Designing a minibinder against a DUF2958 domain

The target is a DUF2958 domain-containing protein from a Thermoanaerobaculia bacterium. Its binding site combines helices, strands and loops, with exposed aromatic side chains lying among acidic ones.

Target sequence: MNEPTATTPRHLEQLLPLLRRYVPATQLRFLWSLATDSEEAEAFANQLRELATTIDAMPLTYQGDRIARLHYFAPSADWWITELDAGDGTASHPRLEPQHQAFGLSRLFDDPELGYISLPELLRTPGVEIDLYWSPKSVEDLRARCAR

The starting binder, a helical protein of 94 residues: MSSIDVVRFFRRLLFDRARRGIDTGNPSALVYAKFRATILQRAAEKDPDVSPAELQQFDALKSLFSRAAEAIKNGESSDELRRLRRELERIFGQ

A model of the two together, with the target as the first chain:
């Protein structure tokens, strides 16, 4: 039986505002519980730090190199992210989704399509997870794999 | 996408994660896989399209994930890790 720690490390809590913007809520609750209340807490805390580091280092819109450094998946869909919008997540208009977008390759059915991706819509997709074990791959490689 | 296709998709995902965890000596990958298998099993138990055989596979997977995580943490021999890897492959359709 794991003995949970009584406190969460302060630096991990400092990551939470960022992680909430990029990690599906249900998945983040799982990971947070593992990082604070499990025998493997330090390993999961390090994984969350690595994820935050990857997100912070993502190329911004128009600065990308067409390498997907983030991957989200759901049972019937994949989103491979190459660039993040520099916006702060606020909506450009009161009745629109917040300006919290990514750019990348989406496969919702058969044909992958390069374009903008609403992160709030992505994160609300049932069953979606951010891929914790993703290795960066080029858009060209991903398109070739999808065509098979 | 049918419920059985969802179960099969997530089973394959669990396999890939567990295999990588064993190959790289990363017990946290196996702990995460076991946690996800538990959640998926609860959903699958409520789905009439999921077969009894597929439901039983979740118990075998969770047991394997636990044993592999412990073997890695305890520094067990590469022979034991290879046995666990072969068992994983057997469960996923070898």
């Amino acid at each position: 039986m794991n003995e949970p720690t009584a406190t969460t490390p302060r630096h991990l809590e400092q990551l939470l505002p960022l992680l909430r913007r990029y990690v599906p809520a249900t998945q983040l609750r799982f990971l947070w519980s593992l990082a604070t209340d499990s025998e493997e807490a330090e390993a999961f805390a390090n994984q969350l730090r690595e994820l935050a580091t990857t997100i912070d280092a993502m190329p911004l819109t128009y600065q990308g190199d067409r390498i997907a450094r983030l991957h989200y998946f759901a049972p019937s869909a994949d989103w491979w992210i190459t660039e993040l919008d520099a916006g702060d997540g606020t909506a450009s208009h009161p009745r629109l989704e917040p300006q919290h977008q990514a750019f990348g390759l989406s496969r919702l059915f058969d044909d992958p399509e390069l374009g903008y991706i609403s992160l709030p819509e992505l994160l609300r997709t049932p069953g979606v997870e951010i891929d914790l074990y993703w290795s960066p791959k080029s858009v060209e490689d991903l398109r070739a794999r999808c065509a098979r | 996408m049918s419920s059985i296709d969802v179960v099969r998709f997530f089973r394959r995902l669990l396999f890939d994660r567990a295999r990588r965890g064993i190959d790289t000596g990363n017990p946290s990958a196996l702990v995460y896989a076991k946690f996800r298998a538990t959640i998926l099993q609860r959903a699958a138990e409520k789905d009439p399209d999921v077969s009894p055989a597929e439901l039983q596979q979740f118990d075998a997977l969770k047991s394997l994930f636990s044993r592999a995580a412990e073997a890695i943490k305890n520094g067990e021999s590469s022979d034991e890790l290879r046995r666990l890897r072969r068992e994983l492959e057997r469960i996923f359709g070898q």

Nothing here is measured: every structure and outcome comes from a prediction model. Each mutant is built on the best design so far, called the incumbent, and compared with it. Replacements always refer to the binder.

1. By the model's reckoning, the mutant with R17K, V31M, Y32S and I39Q is a weaker binder than the starting design, which stays the incumbent. No reliable complex emerges, so we reason from the old contacts. On the binder's second helix, Tyr32 hydrogen-bonds to target Gln27 and Glu129 and rests against Leu31, Phe44 and Leu132. Serine is probably too short for this job, though the other replacements also alter contact residues.

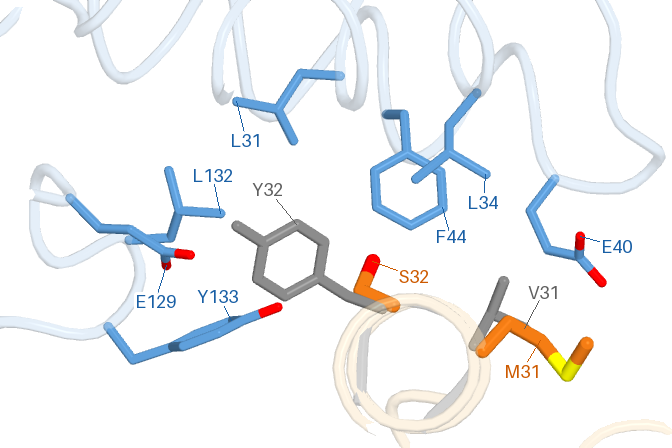
Y32S and V31M laid onto the earlier pose near target Leu31, Glu40, Phe44 and Glu129, with old side chains gray, new ones orange and target residues blue. Dashes in these pictures mark polar contacts in a single prediction; the description keeps to bonds found in a majority of the models.

2. Next come A29L and V31S, and the result is predicted to bind more loosely than the incumbent. Binder Ala29 sits against target Tyr133, and Val31 against Glu40 and Phe44. Leucine may crowd the first spot while serine withdraws nonpolar surface from the second, but the model cannot place this mutant with confidence.

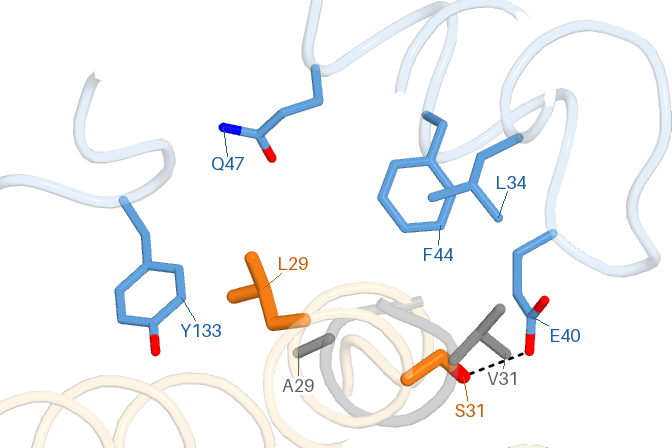
V31S and A29L beside target Glu40, Phe44 and Tyr133.

3. Benchmarked against the incumbent, the mutant with R17P, S28N, Y32F and K73Q ranks lower for predicted binding. Its pose is uncertain, and there are several suspects. Proline tends to disrupt helices and forfeits the salt bridge from binder Arg17 to target Asp131. Phenylalanine lacks the hydrogen-bonding hydroxyl, and glutamine lacks the charge that pairs binder Lys73 with target Glu39 and Glu40.

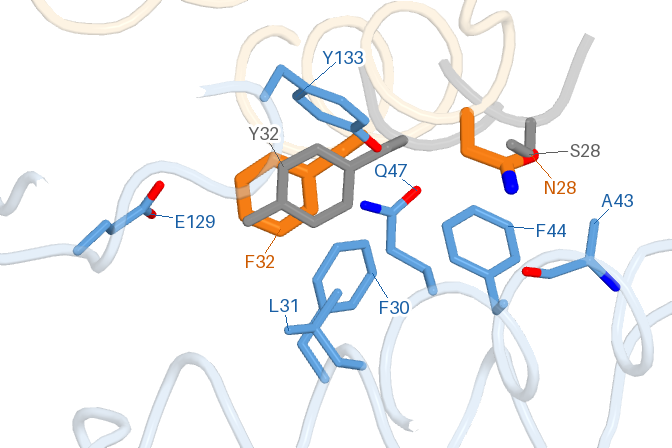
Y32F and S28N near target Leu31, Phe44 and Glu129.

4. With R36K, I39L and S66A, the modelled binder holds the target about as firmly, and the incumbent stays. Binder Lys36 keeps the salt bridge to target Glu129 but loses arginine's packing, while Leu39 meets target Phe30 as isoleucine does. Binder Phe35 gains target Leu34, and position 66 has no steady contact either way. Charge and hydrophobicity are largely preserved, which plausibly explains the tie.

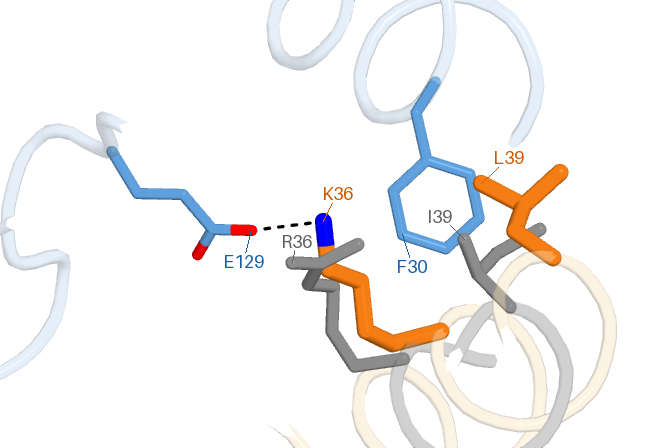
R36K and I39L with target Phe30 and Glu129.

5. As I read the prediction, F9V, L13M and Y32L together are a loss for binding, so we keep the incumbent. On the binder's first helix, Phe9 covers target Phe73, Ala74 and Pro75, and Leu13 also touches Phe73. No dependable pose remains. Removing the rings at 9 and 32 probably weakens the grip of both helices.

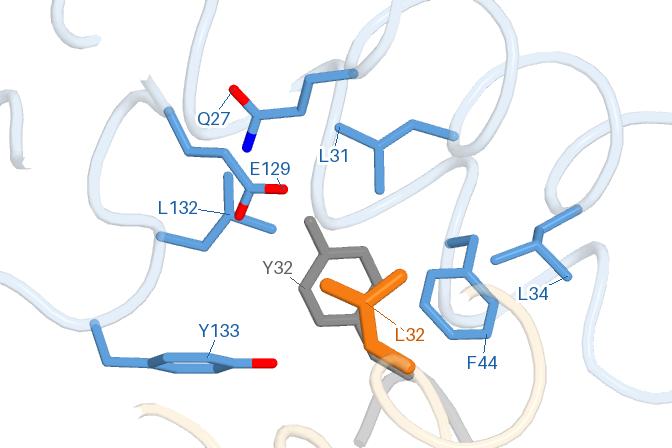
Y32L among target Gln27, Leu31, Phe44 and Glu129.

6. By the model's reckoning, F35H with R36K gives a stronger binder, which becomes the incumbent. Binder His35 touches target Leu34 as well as Phe30, and Lys36 both lies against Phe30 and pairs with Glu129. Binder Arg17 switches its salt bridge from target Asp131 to Glu129. Since R36K also appears in the neutral mutant 4, histidine is the likelier contributor, perhaps because a smaller, polar ring suits this spot, but it is never tested alone.

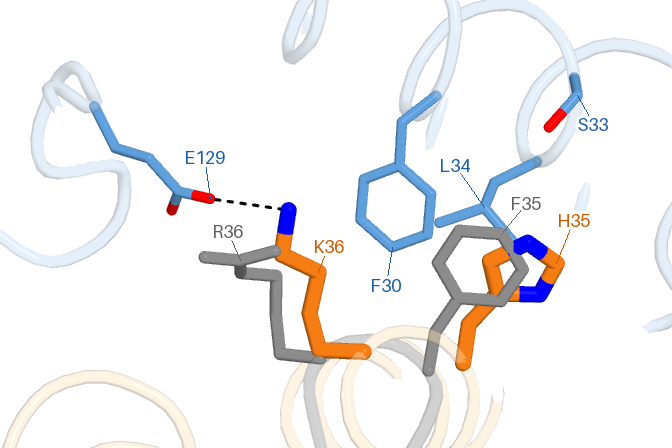
R36K and F35H beside target Phe30, Leu34 and Glu129.

7. Here we evaluate R17M, S28G, T38A and E76K, and the result is a tighter predicted binder that takes over as incumbent. Binder Met17 trades arginine's contacts with target Glu129 and Tyr133 for nonpolar packing on Phe73. Gly28 gives up serine's contact with target Phe44 and makes a backbone hydrogen bond to Tyr133. Positions 38 and 76 have no steady partners. Elsewhere, binder Phe9, Leu13 and Asn26 gain target Pro126, Pro75 and Tyr133 respectively, while binder Asp5, Arg8 and Arg12 lose contacts. The first helix seems to reseat itself, and no single replacement can take the credit.

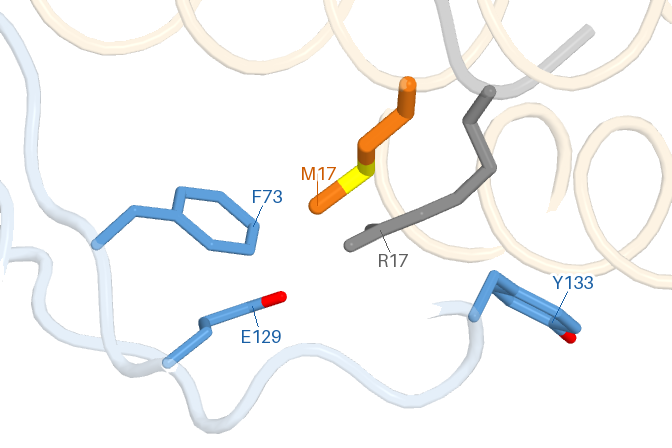
R17M with target Phe73, Glu129 and Tyr133.

8. Set against the incumbent, the mutant with F10L, R20E, Y32F and K36E ranks far lower for predicted binding and is dropped. The model finds no convincing pose. In the incumbent, binder Arg20 pairs with target Asp131 and Lys36 with Glu129, so both charge reversals probably turn attraction into repulsion. The Tyr32 hydroxyl disappears too.

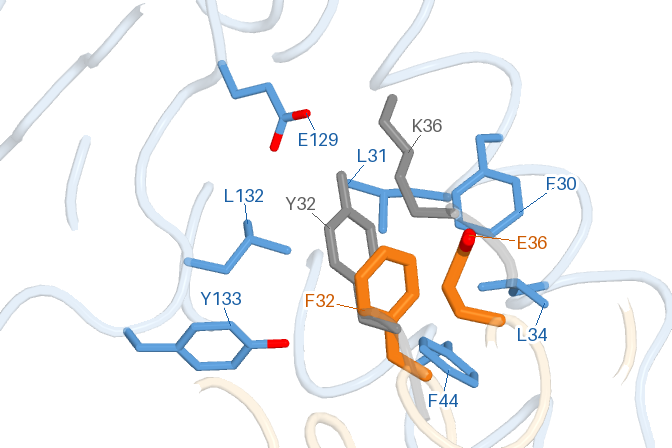
Y32F and K36E near target Phe30, Phe44 and Glu129.

9. With R20K and Y32H, the binder is expected to hold the target much less firmly, and it has no trustworthy pose. Lysine keeps the charge that faces target Asp131, though with less reach. Histidine is shorter and more polar than binder Tyr32, which now touches target Phe30 and Leu34 as well. It probably cannot both fill that hydrophobic pocket and reach target Gln27 and Glu129. The incumbent stands.

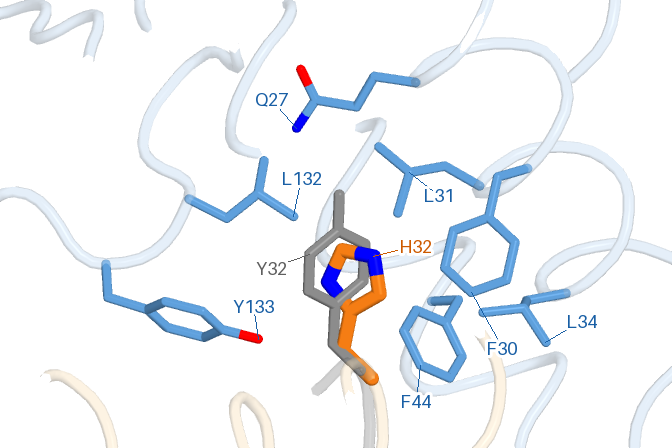
Y32H among target Gln27, Phe30, Leu31 and Phe44.

10. The way I see the prediction, F9V, F10M, V31M and H35I are a large loss for binding, and we discard them. Binder Tyr32 is intact, yet the complex is unresolved, so that residue alone is apparently not enough. Valine may be too small to cover target Pro75, Pro126 and Gly127 as Phe9 does. The other replacements disturb packing on target Gly127, Phe44 and Phe30, so the blame cannot be assigned.

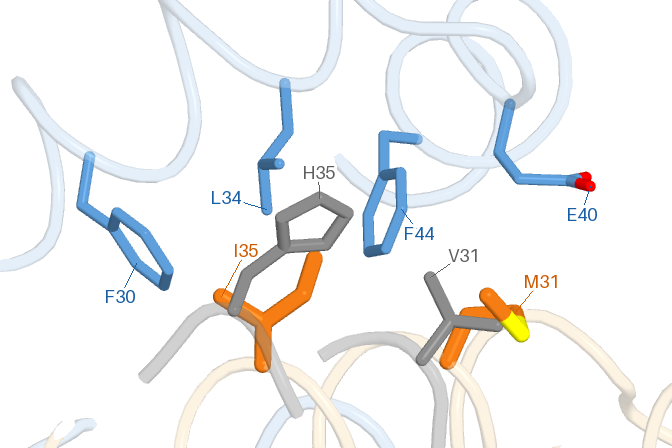
H35I and V31M near target Phe30, Leu34, Glu40 and Phe44.

11. The model reckons the mutant with R12L, L13M, N26A and Y32H a much weaker binder than the incumbent, which remains. Binder Arg12 only grazes target Pro75, whereas Leu13 lies against Phe73 and Pro75, and loop residue Asn26 against Tyr133. There is no reliable new pose to inspect, but the replacement shared with mutant 9, Y32H, is the natural suspect.

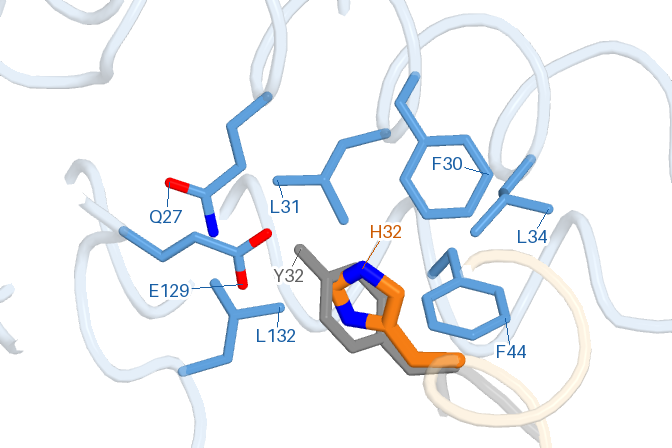
Y32H laid onto the earlier pose near target Gln27, Phe30, Phe44 and Glu129.

12. Now F10Y and Y32F are under evaluation, and the predicted binding is far looser, so neither is kept. One hydroxyl is added at binder position 10, against target Gly127, and another is removed at 32, and the model no longer settles on a pose. This suggests that the hydrogen bonds to target Gln27 and Glu129 matter beyond the ring's packing, although Tyr10 could also be crowded.

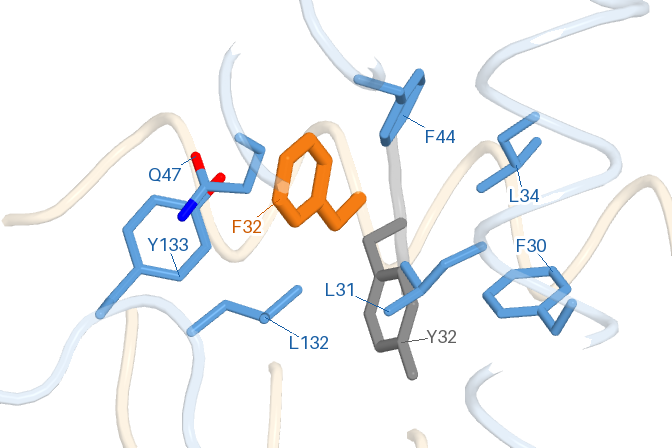
Y32F among target Phe30, Leu31, Phe44 and Leu132.

13. Compared with the incumbent, the mutant with N26Y and Y32V ranks far lower for predicted binding and is set aside. Its placement is again uncertain. Valine offers neither the bulk nor the hydroxyl of binder Tyr32, and a new ring at 26, where asparagine touches target Tyr133, apparently does not compensate.

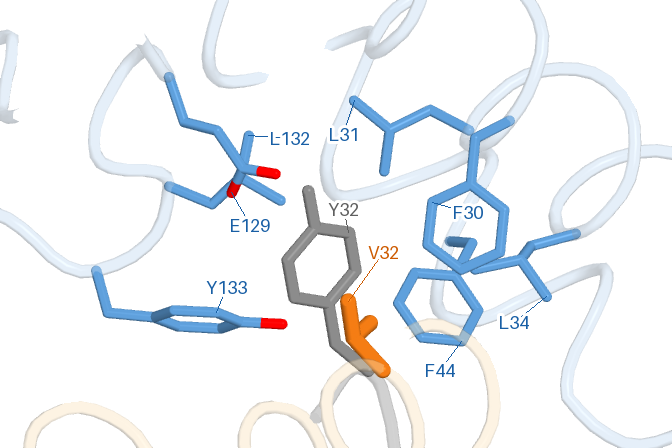
Y32V laid onto the earlier pose near target Phe30, Leu31, Phe44 and Glu129.

14. With D16R, G21Y and V31I, the modelled binder holds the target more firmly and becomes the incumbent. Positions 16 and 21, on the first helix, previously have no steady contacts. Binder Arg16 now forms a salt bridge with target Asp78, hydrogen-bonds to the Ala74 backbone and lies along Phe73 and Pro75. Binder Tyr21 meets target Tyr133, Ile31 keeps valine's partners, and His35 gains target Phe44. The gain plausibly comes from widening the interface with matching charge and aromatic surface, though the shares are unknown.

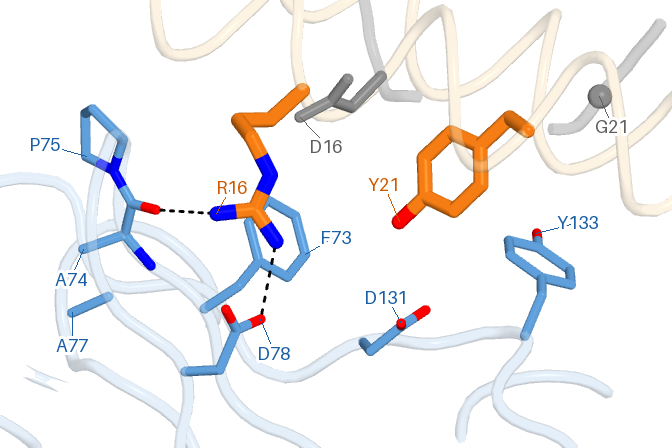
D16R and G21Y with target Phe73, Ala74, Asp78 and Tyr133.

15. On my reading of the model, T24E is a gain for binding, and we carry it forward. Threonine, at the end of the binder's first helix, has no steady contact, and glutamate merely brushes target Tyr133. That ring gains contact with binder Tyr32 and loses it with Asn26. The replacement is isolated, but these small shifts do not clearly explain its benefit.

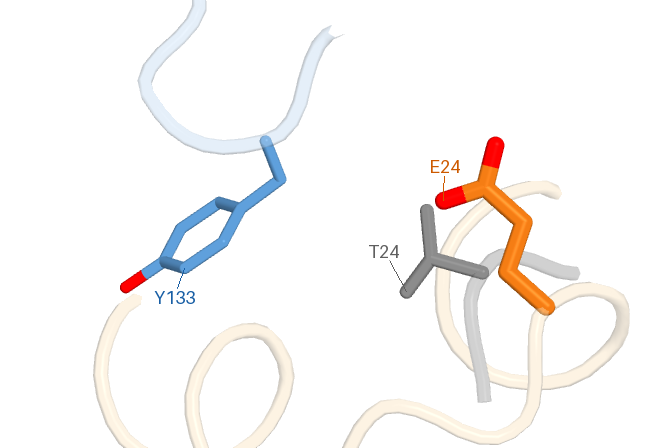
T24E beside target Tyr133.

16. By the model's reckoning, the mutant with V7A and I39L is about as good a binder as the incumbent, which stays. Binder position 7 has no steady contact before or after, and Leu39 takes isoleucine's place against target Phe30. As in mutant 4, either hydrophobic shape seems to serve.

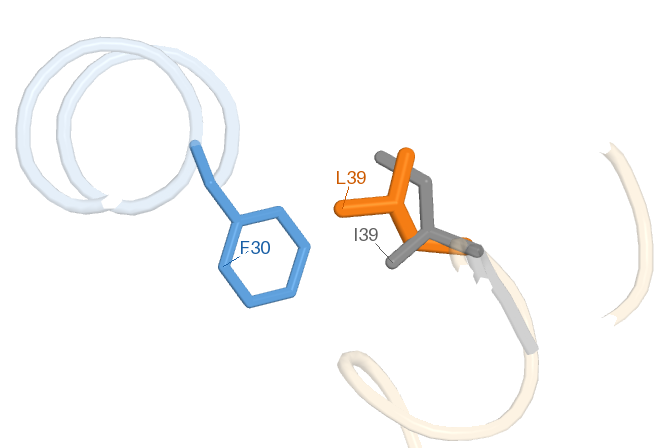
I39L beside target Phe30.

The best design is mutant 15, which accumulates the replacements from mutants 6, 7, 14 and 15. Its predicted binding is far better than the starting design's, and its interface is modelled with confidence.

Final sequence: MSSIDVVRFFRRLLFRMARRYIDEGNPGALIYAKHKAAILQRAAEKDPDVSPAELQQFDALKSLFSRAAEAIKNGKSSDELRRLRRELERIFGQ

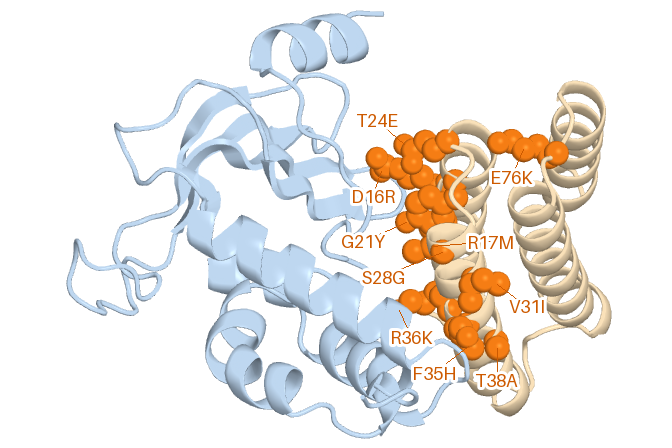
The final complex, with the target pale blue, the binder pale orange and side chains that differ from the start as orange spheres.

What does this target want? The predictions favor tyrosine at binder position 32, its ring among target Phe30, Leu31, Leu34, Phe44 and Leu132, and its hydroxyl bonded to Gln27 and Glu129. Every mutant lacking it fares worse, although none changes it alone. Around it, the preferred binder has a small residue at 29, a branched hydrophobic one at 31, histidine at 35, and isoleucine or leucine at 39.

On the first helix, the predictions favor nonpolar binder residues Phe9, Leu13 and Met17 over target Phe73, Pro75 and Pro126, with binder Tyr21 against target Tyr133 and, for unclear reasons, glutamate at 24. Positive side chains at binder positions 16, 20 and 36 answer target Asp78, Asp131 and Glu129 respectively. With the caution that these changes are only tested in groups, the predictions argue against replacing binder Tyr32, shrinking Phe9, putting proline in the first helix or facing the target's carboxylates with acidic residues.